# An antibody Fv against a Streptomyces acyl carrier protein

The target is an acyl carrier protein from Streptomyces: MSNAQVTGLEQQIQAVLVSAIADDLEVDPQTIDQDARFTDLGLDSAGLIAVSAQVSEELGHEVGTEEFFEHVSVTELARHLAGRTP

The starting antibody, with each chain numbered sequentially: VH: QVQLQQSGPELVRPGVSVKISCKGSGYSFAYLYMHWVKQSHAESLEWIGVILPKNGETNYNQKFKDKATMTVDISSSTAYLELARLTSEDSAIYYCARLALLTQSFGYWGQGTLVTVSS VL: DIVMTQTPKFLLVSAGDKVTITCKASQSISDELTWYQQKPGQSPKLLIYYASNRHTGVPDRFTGSGYGTDFTFTISTVQAEDLAVYFCQQFYSSPWTFGGGTKVEIK

In silico complex, binder last:
């Protein structure tokens, strides 16, 4: 327990991603299928840019749009980001 | 935008309790930890503890375990810090704070709530 | 509890000077150290995380380094707006603890 917040980091990142996507799509966060591809959720290029910017700010670390193409769902991207701790 | 808006200053007598609030907006309030920090002097910061709003789970700095109680109201996206049996040593600015998550550092701070305990 | 010993407690410098602030941890904290700036009347502001990474929007003149127990924060060319109290903080173990702060004043 070297960090009071190590537990649940992936879940917290998921919440950040879901909130940003839901804001862009103007839908209820609970309707976001976290295993669906971002493009299947209805995010277009402009949406991905906006979501990337909001997520980068909130996480305090840059998450470029290229990461969304490499890790194509909320579940996959959150797992990747949680494993990237410095 | 993540914003943390705290309740206004408190002037109270010794021996009573005070409850201050922190409203979080622009993020998933229920799923992200809320921290509280005490600033007694310009050069004295102390971590009070942390609460996860979703389930109310807390972890307190042992120094504050008998002084501070952290609670939340998810429906209003508001966290609370209650300070019991106040003395002059409790006079301070109290901040709520949230991590900029991947930095593991406080990227977001409320504006602070001044608590003044006067005899 | 991990004690963070921050030195010096006070600096009076001229604009353009180099400022160096040191934090020592009472045990190894790896690189799990943060630096904050607090200007008069403001909340703390995140400057450096994980010992050496600048937070978004923080000017290049602010740098951090260190690992284990000894950490250094530097302002390469101090400016008038850098008047503040600077704090280190460890997040290696609970309870999270802060250094005693360094007040930087500009002549």

All structures here are computed, and the binding outcomes are estimated from them rather than measured.

## The CDR3 loops and their neighbors

Problem: Heavy Tyr108 hydrogen-bonds to the backbone of target Glu57, light His55 grazes target Gly60, and light Tyr92 brushes the target's N-terminus. What follows from swapping heavy tyrosine 108 to asparagine, light histidine 55 to arginine and light tyrosine 92 to tryptophan?

Solution: Predicted binding is far weaker, so the starting design remains the incumbent. No reliable pose emerges, and the three swaps cannot be separated.

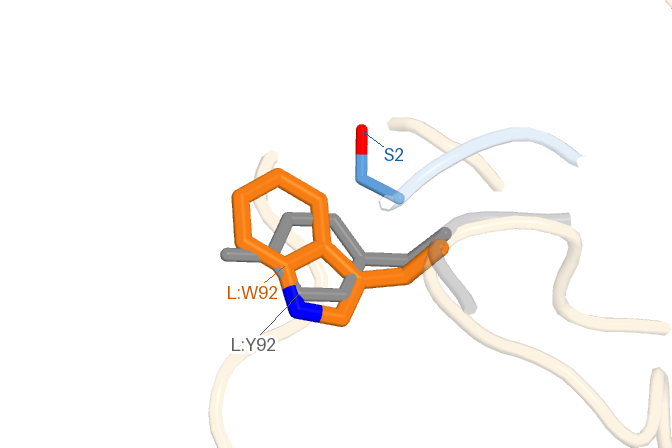
Light tyrosine 92 to tryptophan near target Ser2, with the variant laid onto the earlier pose (old side chain gray, new orange, target blue). These views use one predicted model apiece and draw its polar contacts as dashes; the description keeps to bonds found in a majority of the models.

Problem: Heavy Leu102 packs against target Leu59 and His61 and shares a backbone hydrogen bond with Leu59. How does heavy leucine 102 to tyrosine fare alongside light histidine 55 to threonine?

Solution: The pair is predicted to be deleterious and is dropped. The pose is uncertain; tyrosine may be too bulky, but either swap could be responsible.

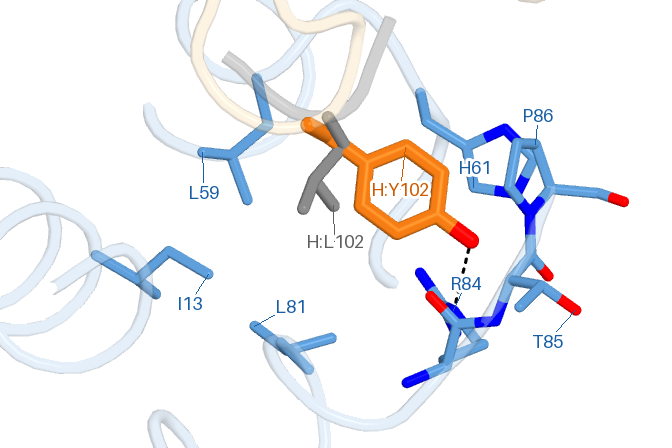
Heavy leucine 102 to tyrosine among target Ile13, Leu59, His61 and Leu81.

Problem: Light Ser94 only skims target Met1. What does light serine 94 to aspartate do?

Solution: It is predicted to be beneficial and enters the incumbent. Asp94 merely grazes target Ser2, so the contacts leave the gain unexplained.

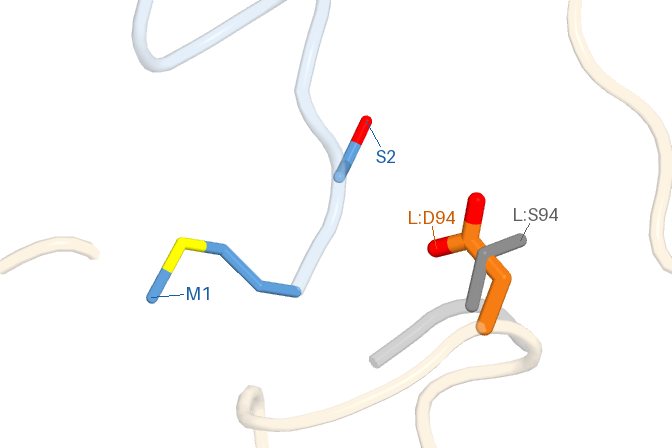
Light serine 94 to aspartate beside target Met1 and Ser2.

## The heavy loops and light CDR1

Problem: Heavy Ala100 sits loosely by target residues 58 to 60, while heavy Phe29 and Glu57 make no lasting contact. What if the heavy chain takes phenylalanine 29 to serine, glutamate 57 to aspartate and alanine 100 to tyrosine?

Solution: This variant is predicted to bind more tightly, and all three swaps carry forward. Tyr100 lies against target Leu59 and Gly60, and heavy Tyr27 gains target Val18, Ser19 and Pro29, although heavy Arg98 loses its salt bridge to target Glu58. The added packing may outweigh that loss.

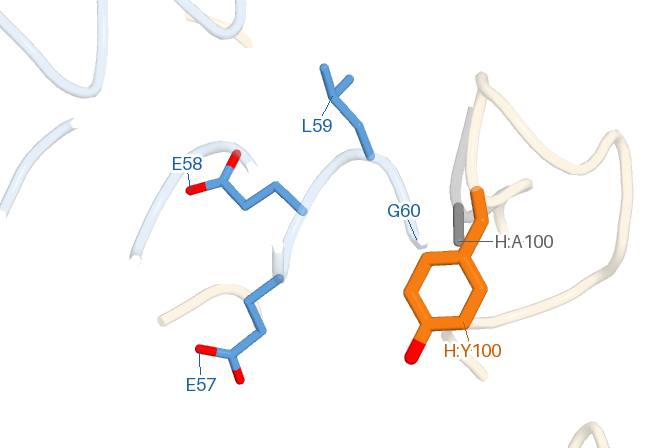
Heavy alanine 100 to tyrosine against target Glu57, Glu58, Leu59 and Gly60.

Problem: Light Glu32 hardly reaches target Gln5. How does light glutamate 32 to tyrosine compare?

Solution: The swap is predicted to be neutral and is not kept. The ring meets target Met1, but heavy Leu102 loses target Leu81, so gains and losses may cancel.

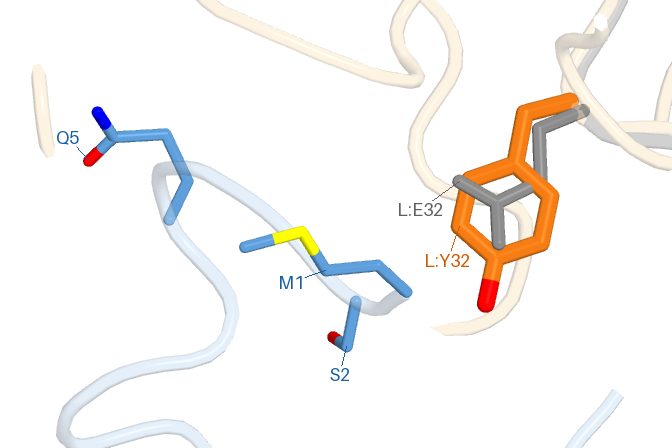
Light glutamate 32 to tyrosine near target Met1, Ser2 and Gln5.

Problem: Heavy Leu32 rests on target Gln12 and Val16; light Asp31 has no steady partner. What comes of heavy leucine 32 to valine with light aspartate 31 to asparagine?

Solution: Together they are predicted to stabilize the complex, giving a new incumbent. Val32 retains only Gln12, and Asn31 stays out of contact. Target Glu58, however, gains a hydrogen bond from heavy Ser28 and regains heavy Arg98. Perhaps the smaller valine lets the loop settle, though neither swap is tested alone.

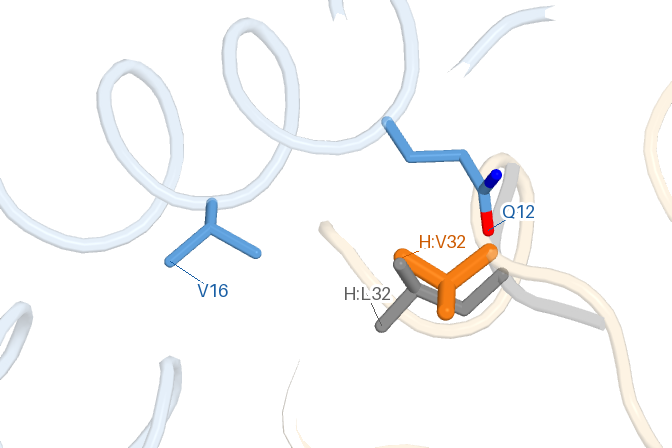
Heavy leucine 32 to valine beside target Gln12 and Val16.

## Aromatic positions and their surroundings

Problem: Heavy Tyr108 now hydrogen-bonds to the backbone of target Glu57 and Glu58 and packs against Glu58. What happens with heavy tyrosine 108 to leucine?

Solution: The swap is predicted to be damaging, and tyrosine stays. Leucine holds no steady contact, probably because it is shorter and its side chain cannot hydrogen-bond.

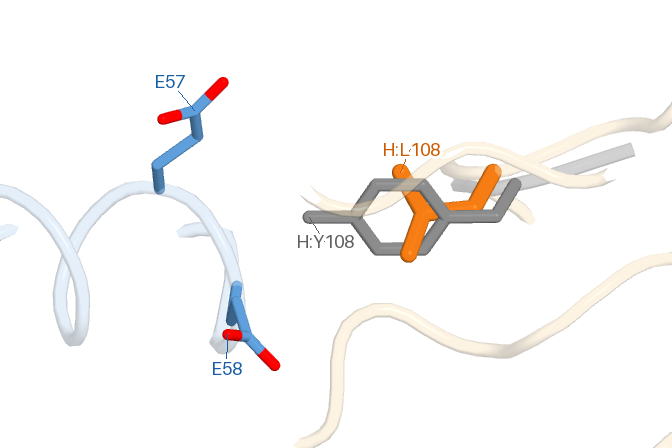
Heavy tyrosine 108 to leucine by target Glu57 and Glu58.

Problem: Heavy Tyr27 covers target Ala15, Val18, Ser19 and Pro29. Light Trp96 leans on target Asn3 and Gln5, while light Phe91 has no stable contact. What about heavy tyrosine 27 to methionine, light phenylalanine 91 to serine and light tryptophan 96 to leucine?

Solution: Predicted binding is much weaker, and the incumbent stands. Met27 shifts to target Asp23 and Gln54, Leu96 disengages, and Ser91 just brushes the target's N-terminus. Losing three broad rings plausibly unsettles the fit.

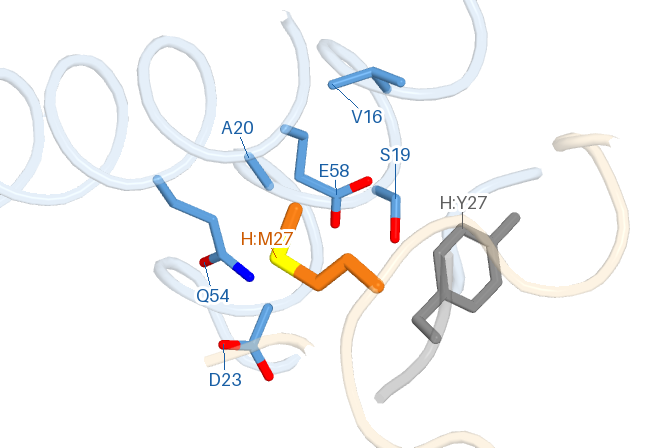
Heavy tyrosine 27 to methionine near target Ser19, Asp23 and Gln54, with the old binder laid onto the new pose.

Problem: Heavy Tyr108 offers target Glu57 and Glu58 both a ring and a hydroxyl. What does heavy tyrosine 108 to tryptophan bring?

Solution: It is predicted to destabilize the complex and is set aside. Tryptophan packs against both glutamates but lacks the backbone hydrogen bonds. Taken with leucine, this suggests that the hydroxyl's placement matters.

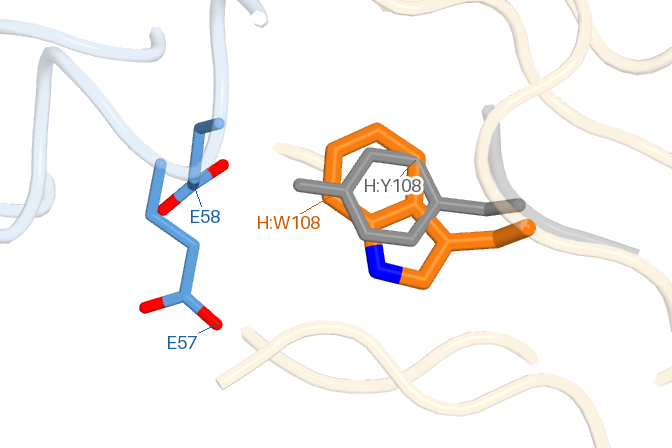
Heavy tyrosine 108 to tryptophan by target Glu57 and Glu58.

Problem: Neither heavy Ser29 nor heavy Asp57 steadily touches the target. What if both revert, serine 29 to phenylalanine and aspartate 57 to glutamate?

Solution: The reversal is predicted to be deleterious, so Ser29 and Asp57 remain. The restored residues still lack contacts, but heavy Tyr27 loses target Ala15, Val18 and Ser19. The effect looks indirect, perhaps through residue 29 shaping heavy CDR1, although the pair is never separated.

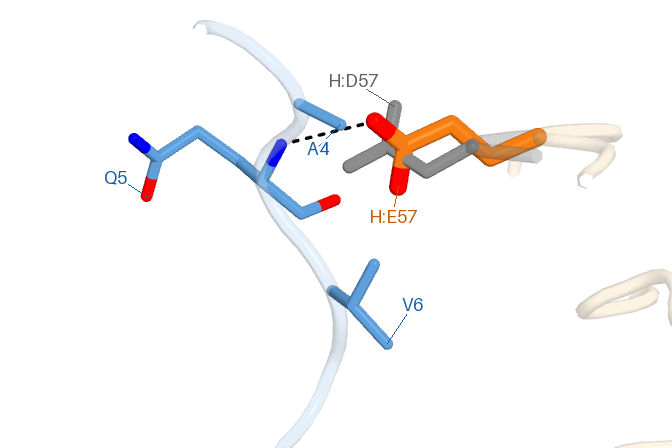
Heavy aspartate 57 to glutamate, with target Ala4, Gln5 and Val6.

## Light CDR3 and the tip of heavy CDR3

Problem: Light Tyr92 makes glancing contact with target Met1 and Ser2. How does light tyrosine 92 to valine fare?

Solution: It is predicted to be tolerated, without displacing the incumbent. Valine still skims Ser2, so the ring apparently adds little.

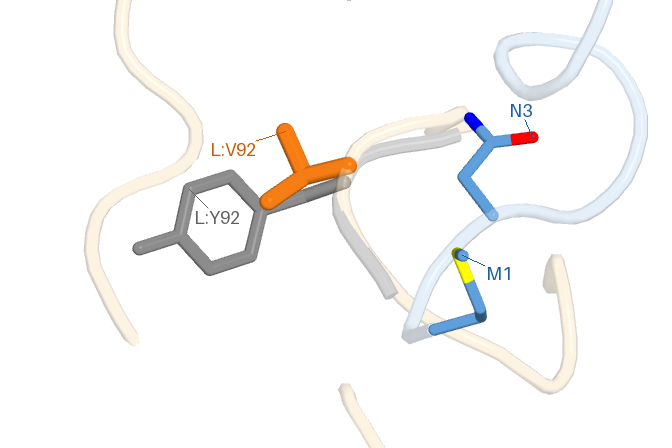
Light tyrosine 92 to valine near target Met1 and Asn3.

Problem: Heavy Leu102 nestles among target Leu59, His61 and Leu81; light Ser93 has no lasting contact. What results from heavy leucine 102 to threonine with light serine 93 to threonine?

Solution: The variant is predicted to bind far more weakly and is discarded. Thr102 adds hydrogen bonds to target Leu59 and His61 but loses Leu81, and heavy Leu101 loses target Leu9. Polar bonds seem a poor substitute for hydrophobic packing here, though Thr93, still out of contact, may contribute.

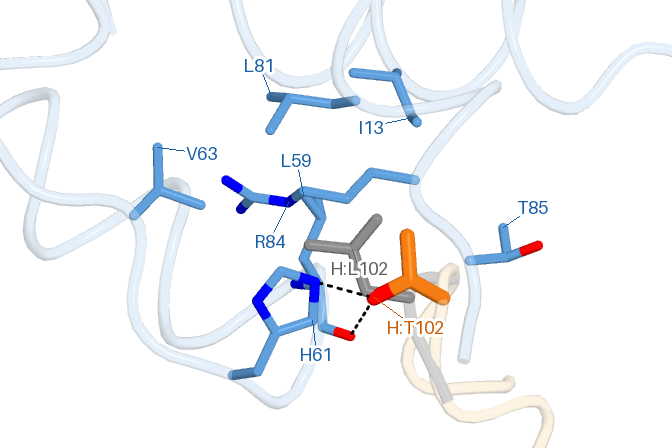
Heavy leucine 102 to threonine among target Leu59, His61 and Leu81.

Problem: Heavy Tyr100 lies on target Leu59 and Gly60. What changes with heavy tyrosine 100 to phenylalanine?

Solution: The swap is predicted to be neutral, and the incumbent keeps tyrosine. Phenylalanine covers the same residues, suggesting that this hydroxyl is dispensable.

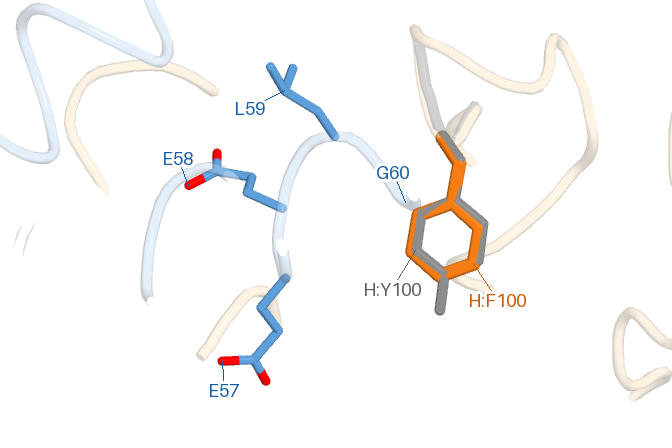
Heavy tyrosine 100 to phenylalanine against target Leu59 and Gly60.

Problem: Heavy Val32 touches target Gln12, while heavy Tyr100 and Leu102 flank target Leu59. What if valine 32 to threonine, tyrosine 100 to phenylalanine and leucine 102 to valine come together?

Solution: The trio is predicted to be severely damaging and is rejected. No dependable pose forms. Since Phe100 alone is tolerated, suspicion falls on the polar Thr32, the shorter Val102, or both.

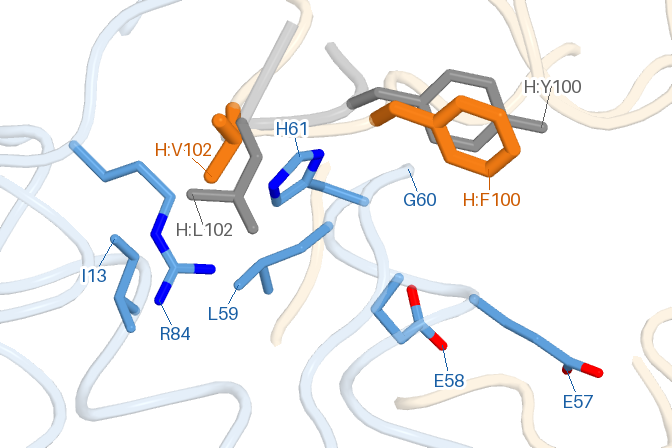
Heavy leucine 102 to valine and tyrosine 100 to phenylalanine around target Leu59, Gly60 and His61.

Problem: Heavy Asn59 grazes target Gln5, light Tyr50 packs against target Pro86, and light Phe91 has no steady partner. How do heavy asparagine 59 to lysine, light tyrosine 50 to arginine and light phenylalanine 91 to methionine fare?

Solution: Predicted binding is weaker, leaving the incumbent in place. Arg50 keeps Pro86 and Met91 brushes target Met1, but Lys59 loses contact and light Trp96 releases target Asn3. These small shifts identify no single cause.

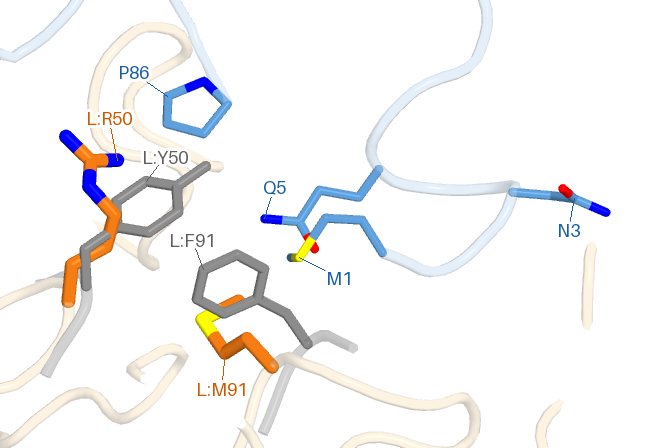
Light tyrosine 50 to arginine and phenylalanine 91 to methionine, with target Met1, Asn3, Gln5 and Pro86.

## The whole interface

The best design comes from round 6 and carries heavy Ser29, Val32, Asp57 and Tyr100 with light Asn31 and Asp94. It is predicted to bind far more tightly than the start, with moderate confidence in the interface.

Its sequence is: VH: QVQLQQSGPELVRPGVSVKISCKGSGYSSAYVYMHWVKQSHAESLEWIGVILPKNGDTNYNQKFKDKATMTVDISSSTAYLELARLTSEDSAIYYCARLYLLTQSFGYWGQGTLVTVSS VL: DIVMTQTPKFLLVSAGDKVTITCKASQSISNELTWYQQKPGQSPKLLIYYASNRHTGVPDRFTGSGYGTDFTFTISTVQAEDLAVYFCQQFYSDPWTFGGGTKVEIK

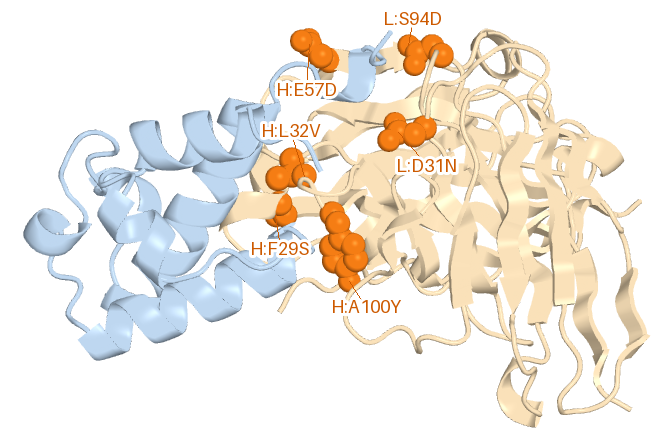
The final complex, target pale blue and binder pale orange, with side chains that differ from the start as orange spheres.

The predictions favor a hydrophobic heavy CDR3 tip around target Leu59: an aromatic ring at 100, Leu101 reaching target Leu9 and Ile13, and Leu102 reaching target His61 and Leu81. At target Glu58, they favor heavy Tyr108 hydrogen-bonding to the backbone, with heavy Arg98 and Ser28 as further polar partners.

Along the target's first helix, the favored arrangement has heavy Tyr27 and Val32, supported by the Ser29 and Asp57 pair. On the light chain, Asp94 helps in the models, while Trp96 and Tyr50 cover the target's two ends.

The predictions discourage leucine or tryptophan at heavy 108 and, less certainly because those swaps come in groups, replacing heavy Leu102 or removing several aromatic rings at once. Adding or removing a ring near the target's N-terminus, at light 32 or 92 respectively, changes little.